Replacing residues in a minibinder against a Gordonia DUF222 protein

The target is a DUF222 domain-containing protein from Gordonia.

Target sequence: MRDDDAFDAHGVLADLSPAELAAVIGAAEESLAAAPLGALSEDGLLDLLESRERARRTGVGVDAALLVEISDRGACQRAGYNTMHQLLTQGLRIGEGESRRRRVVAASIGRFTAMTGQRLDPKFPATAQAVADGAIGETHVSVIEEVMDKIPASVDPDERAKAEAMLADAARRLNPAGLTMVGNRI

Starting binder sequence: NERRRRIRRNIREARALIQLLQAAVAYLERELARAGGRRAEEIRRIIRRLKQVIEQLKRLLRRYERALQ

Every structure and binding effect described here is a computational prediction, not a measurement.

If E65Q were the only difference from the starting binder, would binding remain the same?

Prediction: No, it would increase. Position 65, on the binder's second helix, makes no lasting target contact as glutamate or glutamine. Elsewhere, binder R3 and I7 gain contact with target D4, binder N10 adds a hydrogen bond to the backbone of target D3, and binder L60 and R63 leave target M1. Removing a negative charge may suit this acidic target, but any effect seems indirect. This variant becomes the parent sequence, the best design so far, on which new variants are built and judged.

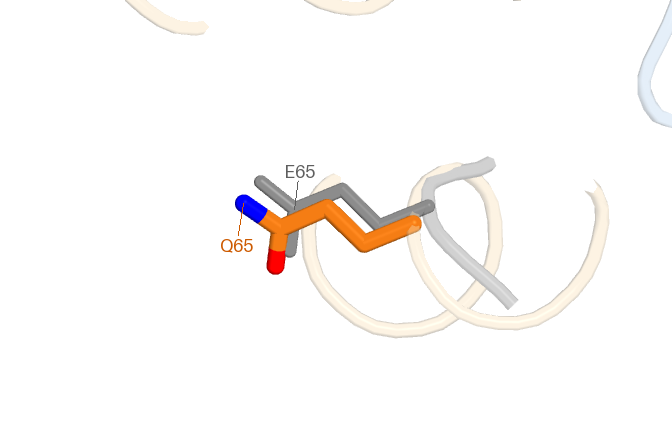
E65Q, with the old side chain gray and the new one orange; target residues, blue in close-ups, are too distant to appear here. In every panel, a dashed line is a polar contact in that particular model; the text goes by what most predictions agree on, which may be fewer bonds.

Would E13I, A14G, R49M and L50I together be considered an affinity-maturing change?

Prediction: No, they sharply erode modelled affinity. In the parent sequence, binder E13 and A14 lie against target F7, while binder R49 and L50 meet target E20. The variant cannot be placed reliably on the target. Glycine may loosen the first helix, but no single replacement can be blamed.

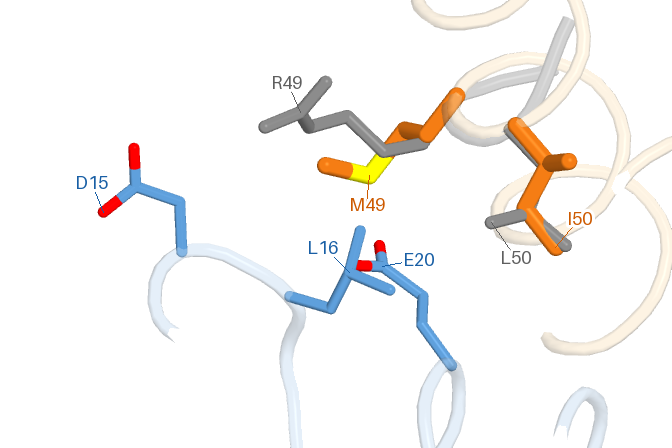
L50I and R49M, overlaid on the parent's pose, with target D15, L16 and E20.

Would L57W strengthen how the binder grips the target?

Prediction: No, the computed grip is far weaker. Binder L57, on the second helix, nestles against target F7 and V12. With tryptophan there, no dependable bound arrangement emerges, suggesting that its double ring is too large for a space that fits leucine.

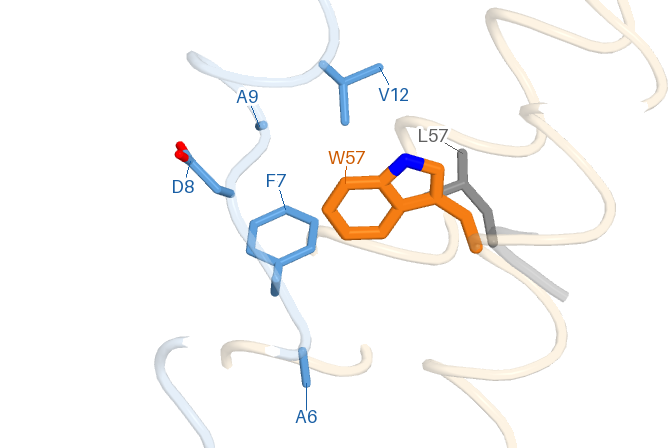
L57W with target A6, F7, D8, A9 and V12.

Can you tell me whether Y27K with R63H improves or worsens binding to the target?

Prediction: The pair improves it. On the first helix, lysine 27 keeps tyrosine's contacts with target G26 and A27 and trades target A23 for E30, whose negative charge plausibly suits it. On the second helix, histidine 63 still rests on target D3, but lacks arginine's salt bridge to it and hydrogen bond to the backbone of target M1.

Binder R3 now bridges to target D3 and binder L20 reaches target A28, while binder A24 and L50 lose target A23 and E20, respectively. Either replacement could be responsible for the gain, and both enter the parent sequence.

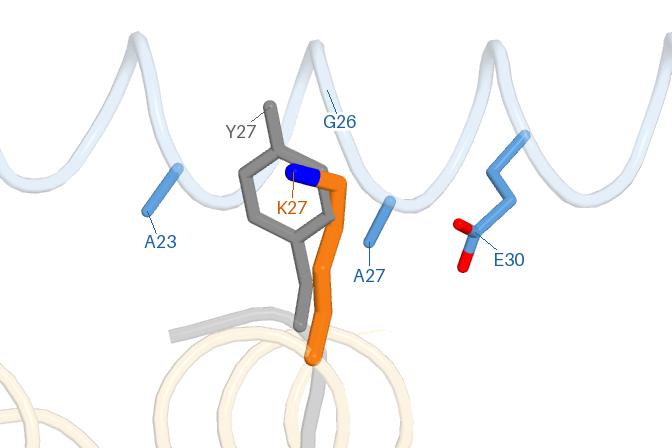
Y27K with target A23, G26, A27 and E30.

What is A14V likely to do to binding?

Prediction: Likely nothing. Alanine and valine at this first-helix position both touch target F7. There appears to be room for the larger side chain but little reward for it, and the parent sequence stays as it is.

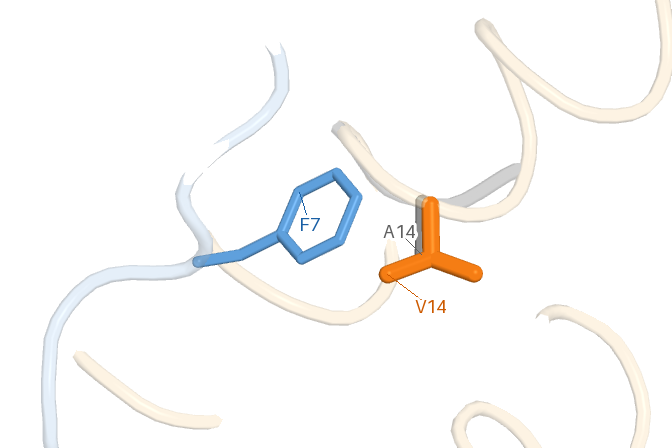
A14V beside target F7.

I only have budget for variants that improve binding. Does the combination of E13R, R30K, L50K and L60V qualify?

Prediction: It doesn't; expected binding falls steeply. In the parent sequence, binder E13 and L60 contact target F7, binder R30 pairs with target E30, and binder L50 sits against target L16. The variant has no trustworthy placement. A charged lysine facing that nonpolar leucine is one possible cause among several.

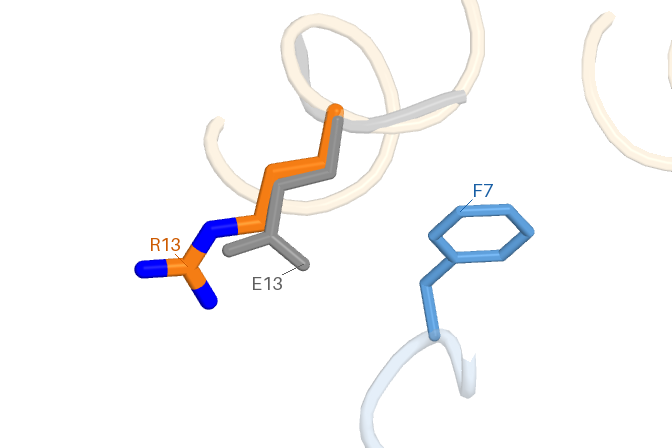
E13R, overlaid on the parent's pose, with target F7.

If R15K were the only difference from the parent sequence, would binding remain the same?

Prediction: Yes, it would stay about the same. Neither side chain engages the target steadily from this spot on the first helix, and the positive charge is preserved. The variant is not adopted.

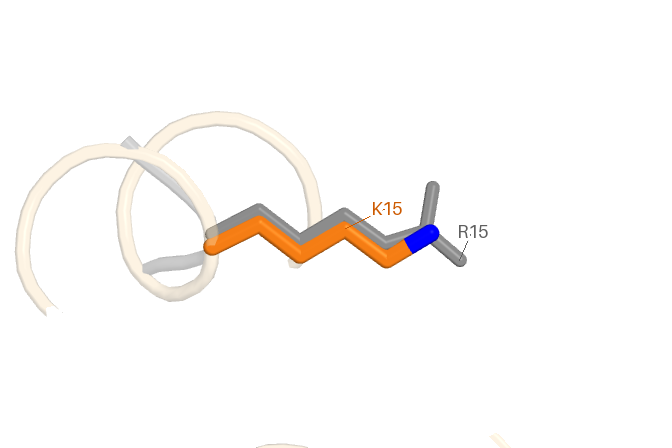
R15K, with no target residue near enough to be drawn.

Would N10S, K27F, R45Q and Y64F together count as affinity maturation?

Prediction: No, computed affinity drops greatly. Serine 10 keeps asparagine's hydrogen bonds to the backbone of target D5 and F7 but loses contact with target A6. Phenylalanine 27 exchanges target E30 for A23, phenylalanine 64 shifts from target D3 to D5, A6 and F7, and binder position 45 stays out of contact.

Among other shifts, binder R3 loses its salt bridge to target D3, and binder L50 moves from target L16 to E20. Shedding two positive charges and loosening the hold on target D3 may both hurt, though these effects cannot be separated.

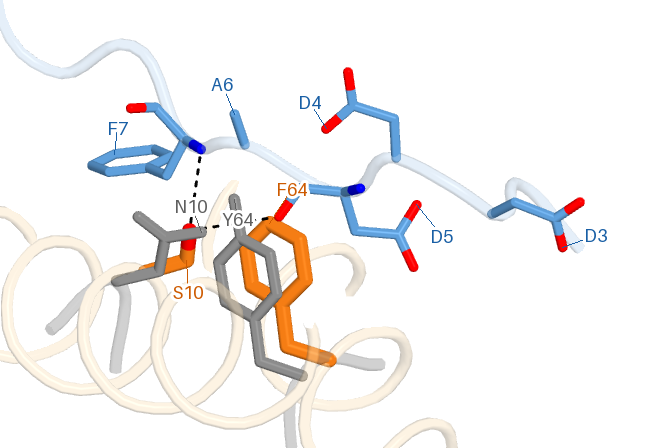
N10S and Y64F with target D3, D4, D5, A6 and F7.

Would R6S tighten the binder's grip on the target?

Prediction: No, modelled binding stays roughly where it is. Binder R6, early in the first helix, forms a salt bridge with target D4, which serine merely touches. Binder L57 also gains contact with target V12. The bridge seems dispensable, and the parent sequence is unchanged.

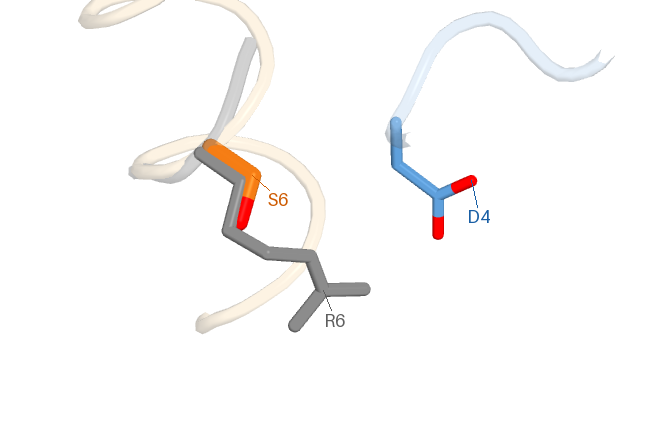
R6S beside target D4.

Does R6K improve or worsen binding to the target?

Prediction: Neither; it looks neutral. Lysine keeps the charge, yet it too contacts target D4 without a salt bridge, and binder I7 slips off that aspartate. With arginine, serine and lysine faring alike, positive charge here probably contributes little. This variant is also set aside.

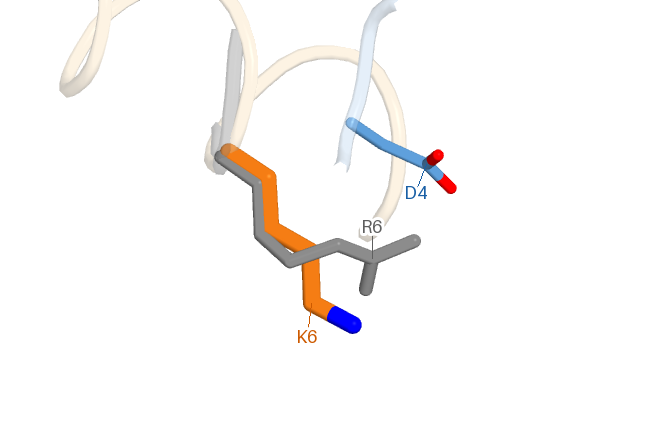
R6K beside target D4.

What are R6S, A14V, R15K and L28A together likely to do to binding?

Prediction: Likely enhance it. All four lie on the first helix. Serine 6 touches target D4 in place of the salt bridge, valine 14 stays on target F7, lysine 15 makes no steady contact, and alanine 28 gives up leucine's contact with target A23.

The first three are each neutral alone, so the gain may come from L28A or from the combination. L28A is not tested by itself, and the contacts do not explain the result. All four join the parent sequence.

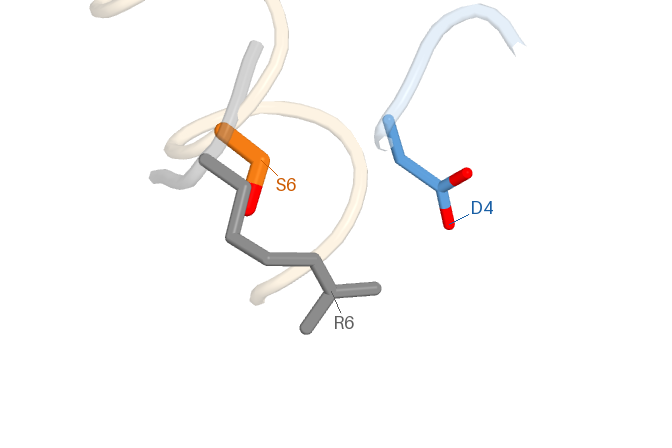
R6S, one of this variant's replacements, with target D4.

If my budget covers only variants that improve binding, does R30L qualify?

Prediction: It doesn't; expected binding goes down. Binder R30, late in the first helix, forms a salt bridge with target E30, whereas leucine finds no stable partner. Unlike the bridge at binder position 6, this one appears to matter.

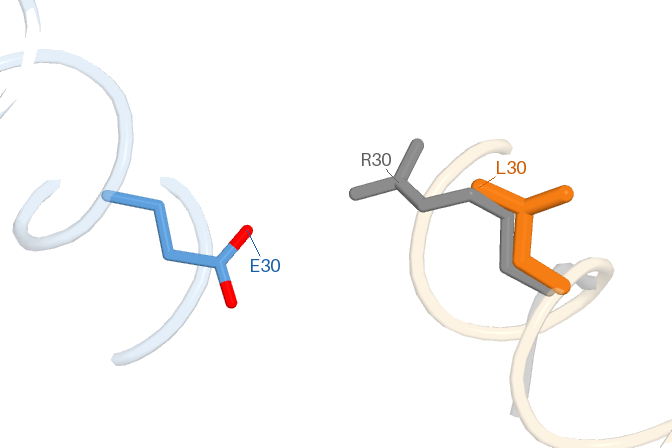
R30L with target E30.

If R3Q, A23Q, L50M and L60I were the only differences from the parent sequence, would binding remain the same?

Prediction: No, it would decrease. Glutamine 23 gains a hydrogen bond to target S31, where alanine only grazes target A27, and methionine 50 reaches target E20 as well as L16. However, glutamine 3 loses arginine's salt bridge to target D3 and contact with D4, and isoleucine 60 only brushes target F7. Binder S6, I7 and N10 also lose contacts with those aspartates. The losses near the target's N-terminus plausibly outweigh the additions.

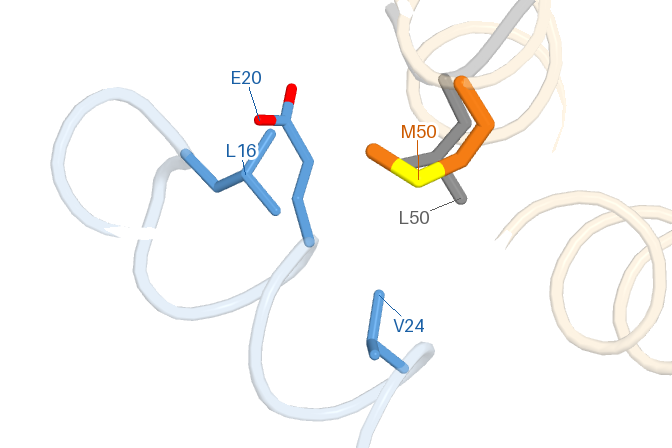
L50M with target L16, E20 and V24.

Would S6E, E13D, L17K and I46M be considered an affinity-maturing set?

Prediction: No, they severely erode modelled affinity. In the parent sequence, binder S6 meets target D4, binder E13 meets target F7, binder L17 sits among target F7, A9 and V12, and binder I46 covers target A19 and E20. The variant yields no convincing complex. Glutamate beside an aspartate and lysine in a nonpolar patch could each be costly.

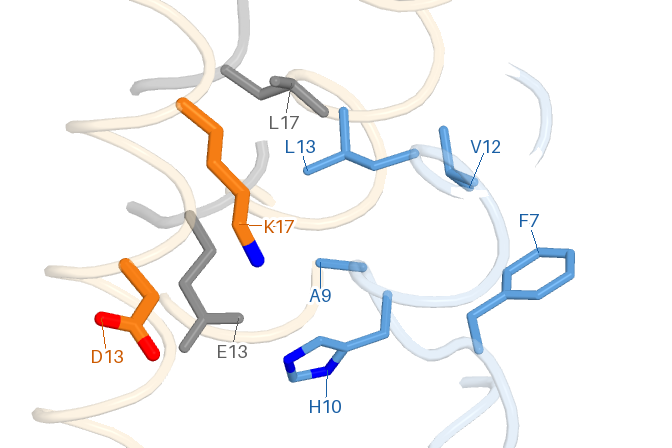
L17K and E13D with target F7, A9, H10, V12 and L13.

Would L17K alone strengthen how the binder grips the target?

Prediction: No, it greatly weakens the computed grip. Leucine at this first-helix position fits against target F7, A9 and V12, and lysine is enough to leave the binder's placement uncertain. The likely reason is the cost of burying a charge among nonpolar side chains. This replacement could by itself account for the preceding result.

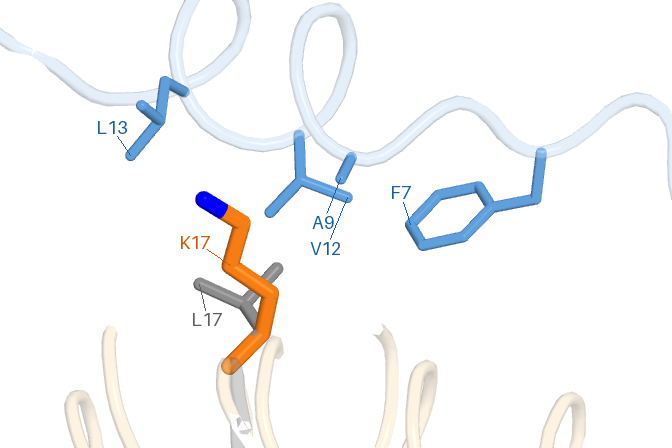
L17K with target F7, A9, V12 and L13.

Can you tell me whether H63F improves or worsens binding?

Prediction: It worsens it. In the current parent sequence, binder H63 rests against target D3 and hydrogen bonds to it. Phenylalanine cannot form that bond and loses the contact, while binder R3 and S6 release their hold on the target's D3 and D4 stretch. A polar side chain here may help keep that loop in place.

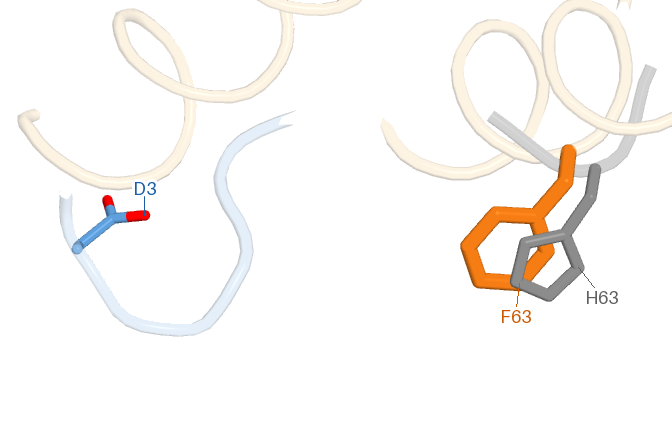
H63F with target D3.

What is L60F likely to do to binding?

Prediction: Likely diminish it, and by a lot. Binder L60, on the second helix, lies against target F7, but phenylalanine keeps no steady target contact. Binder R3 and S6 again lose the target's nearby aspartates. The rigid ring probably fits poorly and unsettles the loop, so being hydrophobic does not seem to be enough.

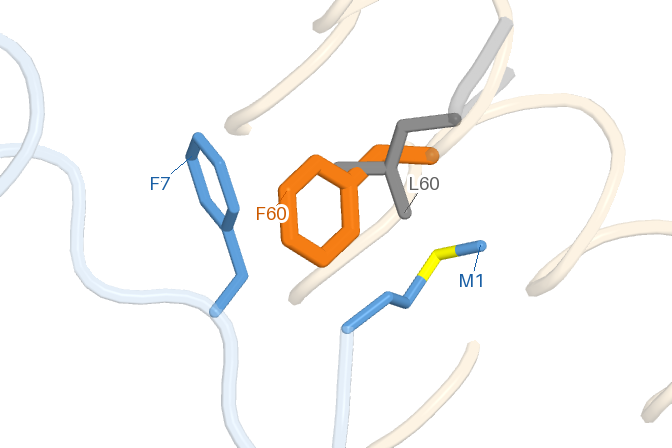
L60F with target M1 and F7.

I can only pay for variants that improve binding. Does one with L17M, A23L, L50R and A67F qualify?

Prediction: It doesn't; expected binding drops sharply. The replacements alter binder L17 against target F7, A9 and V12, binder A23 near target A27, binder L50 against target L16, and binder A67 against target D3. No reliable bound structure results, so the new contacts are unknown. Charge at position 50 or bulk at 67 could be at fault, but neither is isolated.

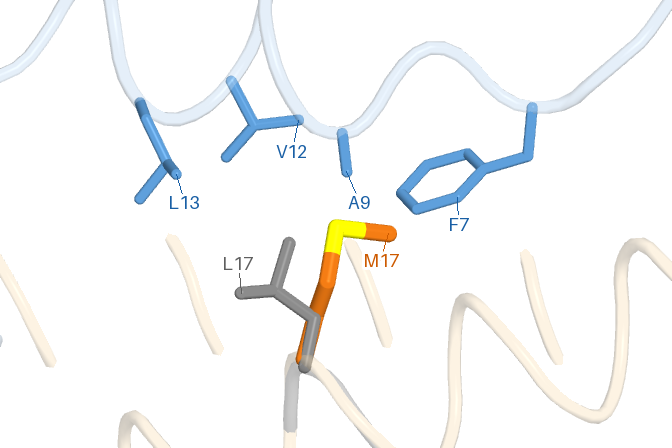
L17M, overlaid on the parent's pose, with target F7, A9, V12 and L13.

The best design overall carries R6S, A14V, R15K, Y27K, L28A, R63H and E65Q. It is predicted to bind far better than the starting binder, and its interface is modelled with confidence.

Final binder sequence: NERRRSIRRNIREVKALIQLLQAAVAKAERELARAGGRRAEEIRRIIRRLKQVIEQLKRLLRHYQRALQ

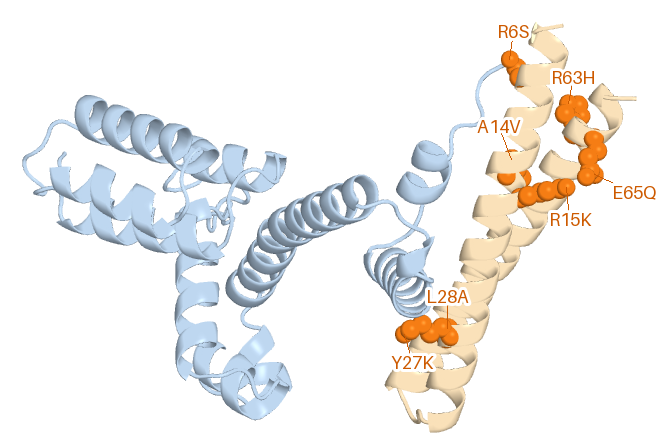
The whole final complex, with the target pale blue, the binder pale orange and side chains that differ from the start as orange spheres.

The predictions favor a binder that surrounds target F7 with closely fitting side chains. Binder L17, L57 and L60 appear central, and leucine fares best among the residues tried at each. Binder E13 and either alanine or valine at position 14 complete the cluster, while binder N10 hydrogen bonds to the backbone of target D3, D5 and F7.

Around the target's acidic residues, the predictions favor positive or hydrogen-bonding partners: binder R3 and H63 at target D3, binder K27 and R30 at target E30, and binder R49 at target E20. Single replacements support R30 and H63, while the evidence for the others comes from contacts and combined changes. Along the target's helical surface, the best design keeps nonpolar contacts, with binder L20 on target V24 and A28 and binder I46 on target A19, and nearby binder L50 covers target L16. Binder positions 6 and 15 tolerate the single replacements tried, and position 65 does better as glutamine than as glutamate.

The predictions argue against lysine at binder position 17, large aromatic rings at 57 or 60, and nonpolar replacements for R30 or H63. Position 50 also calls for caution, since every variant that changes it fares worse, though always alongside other replacements.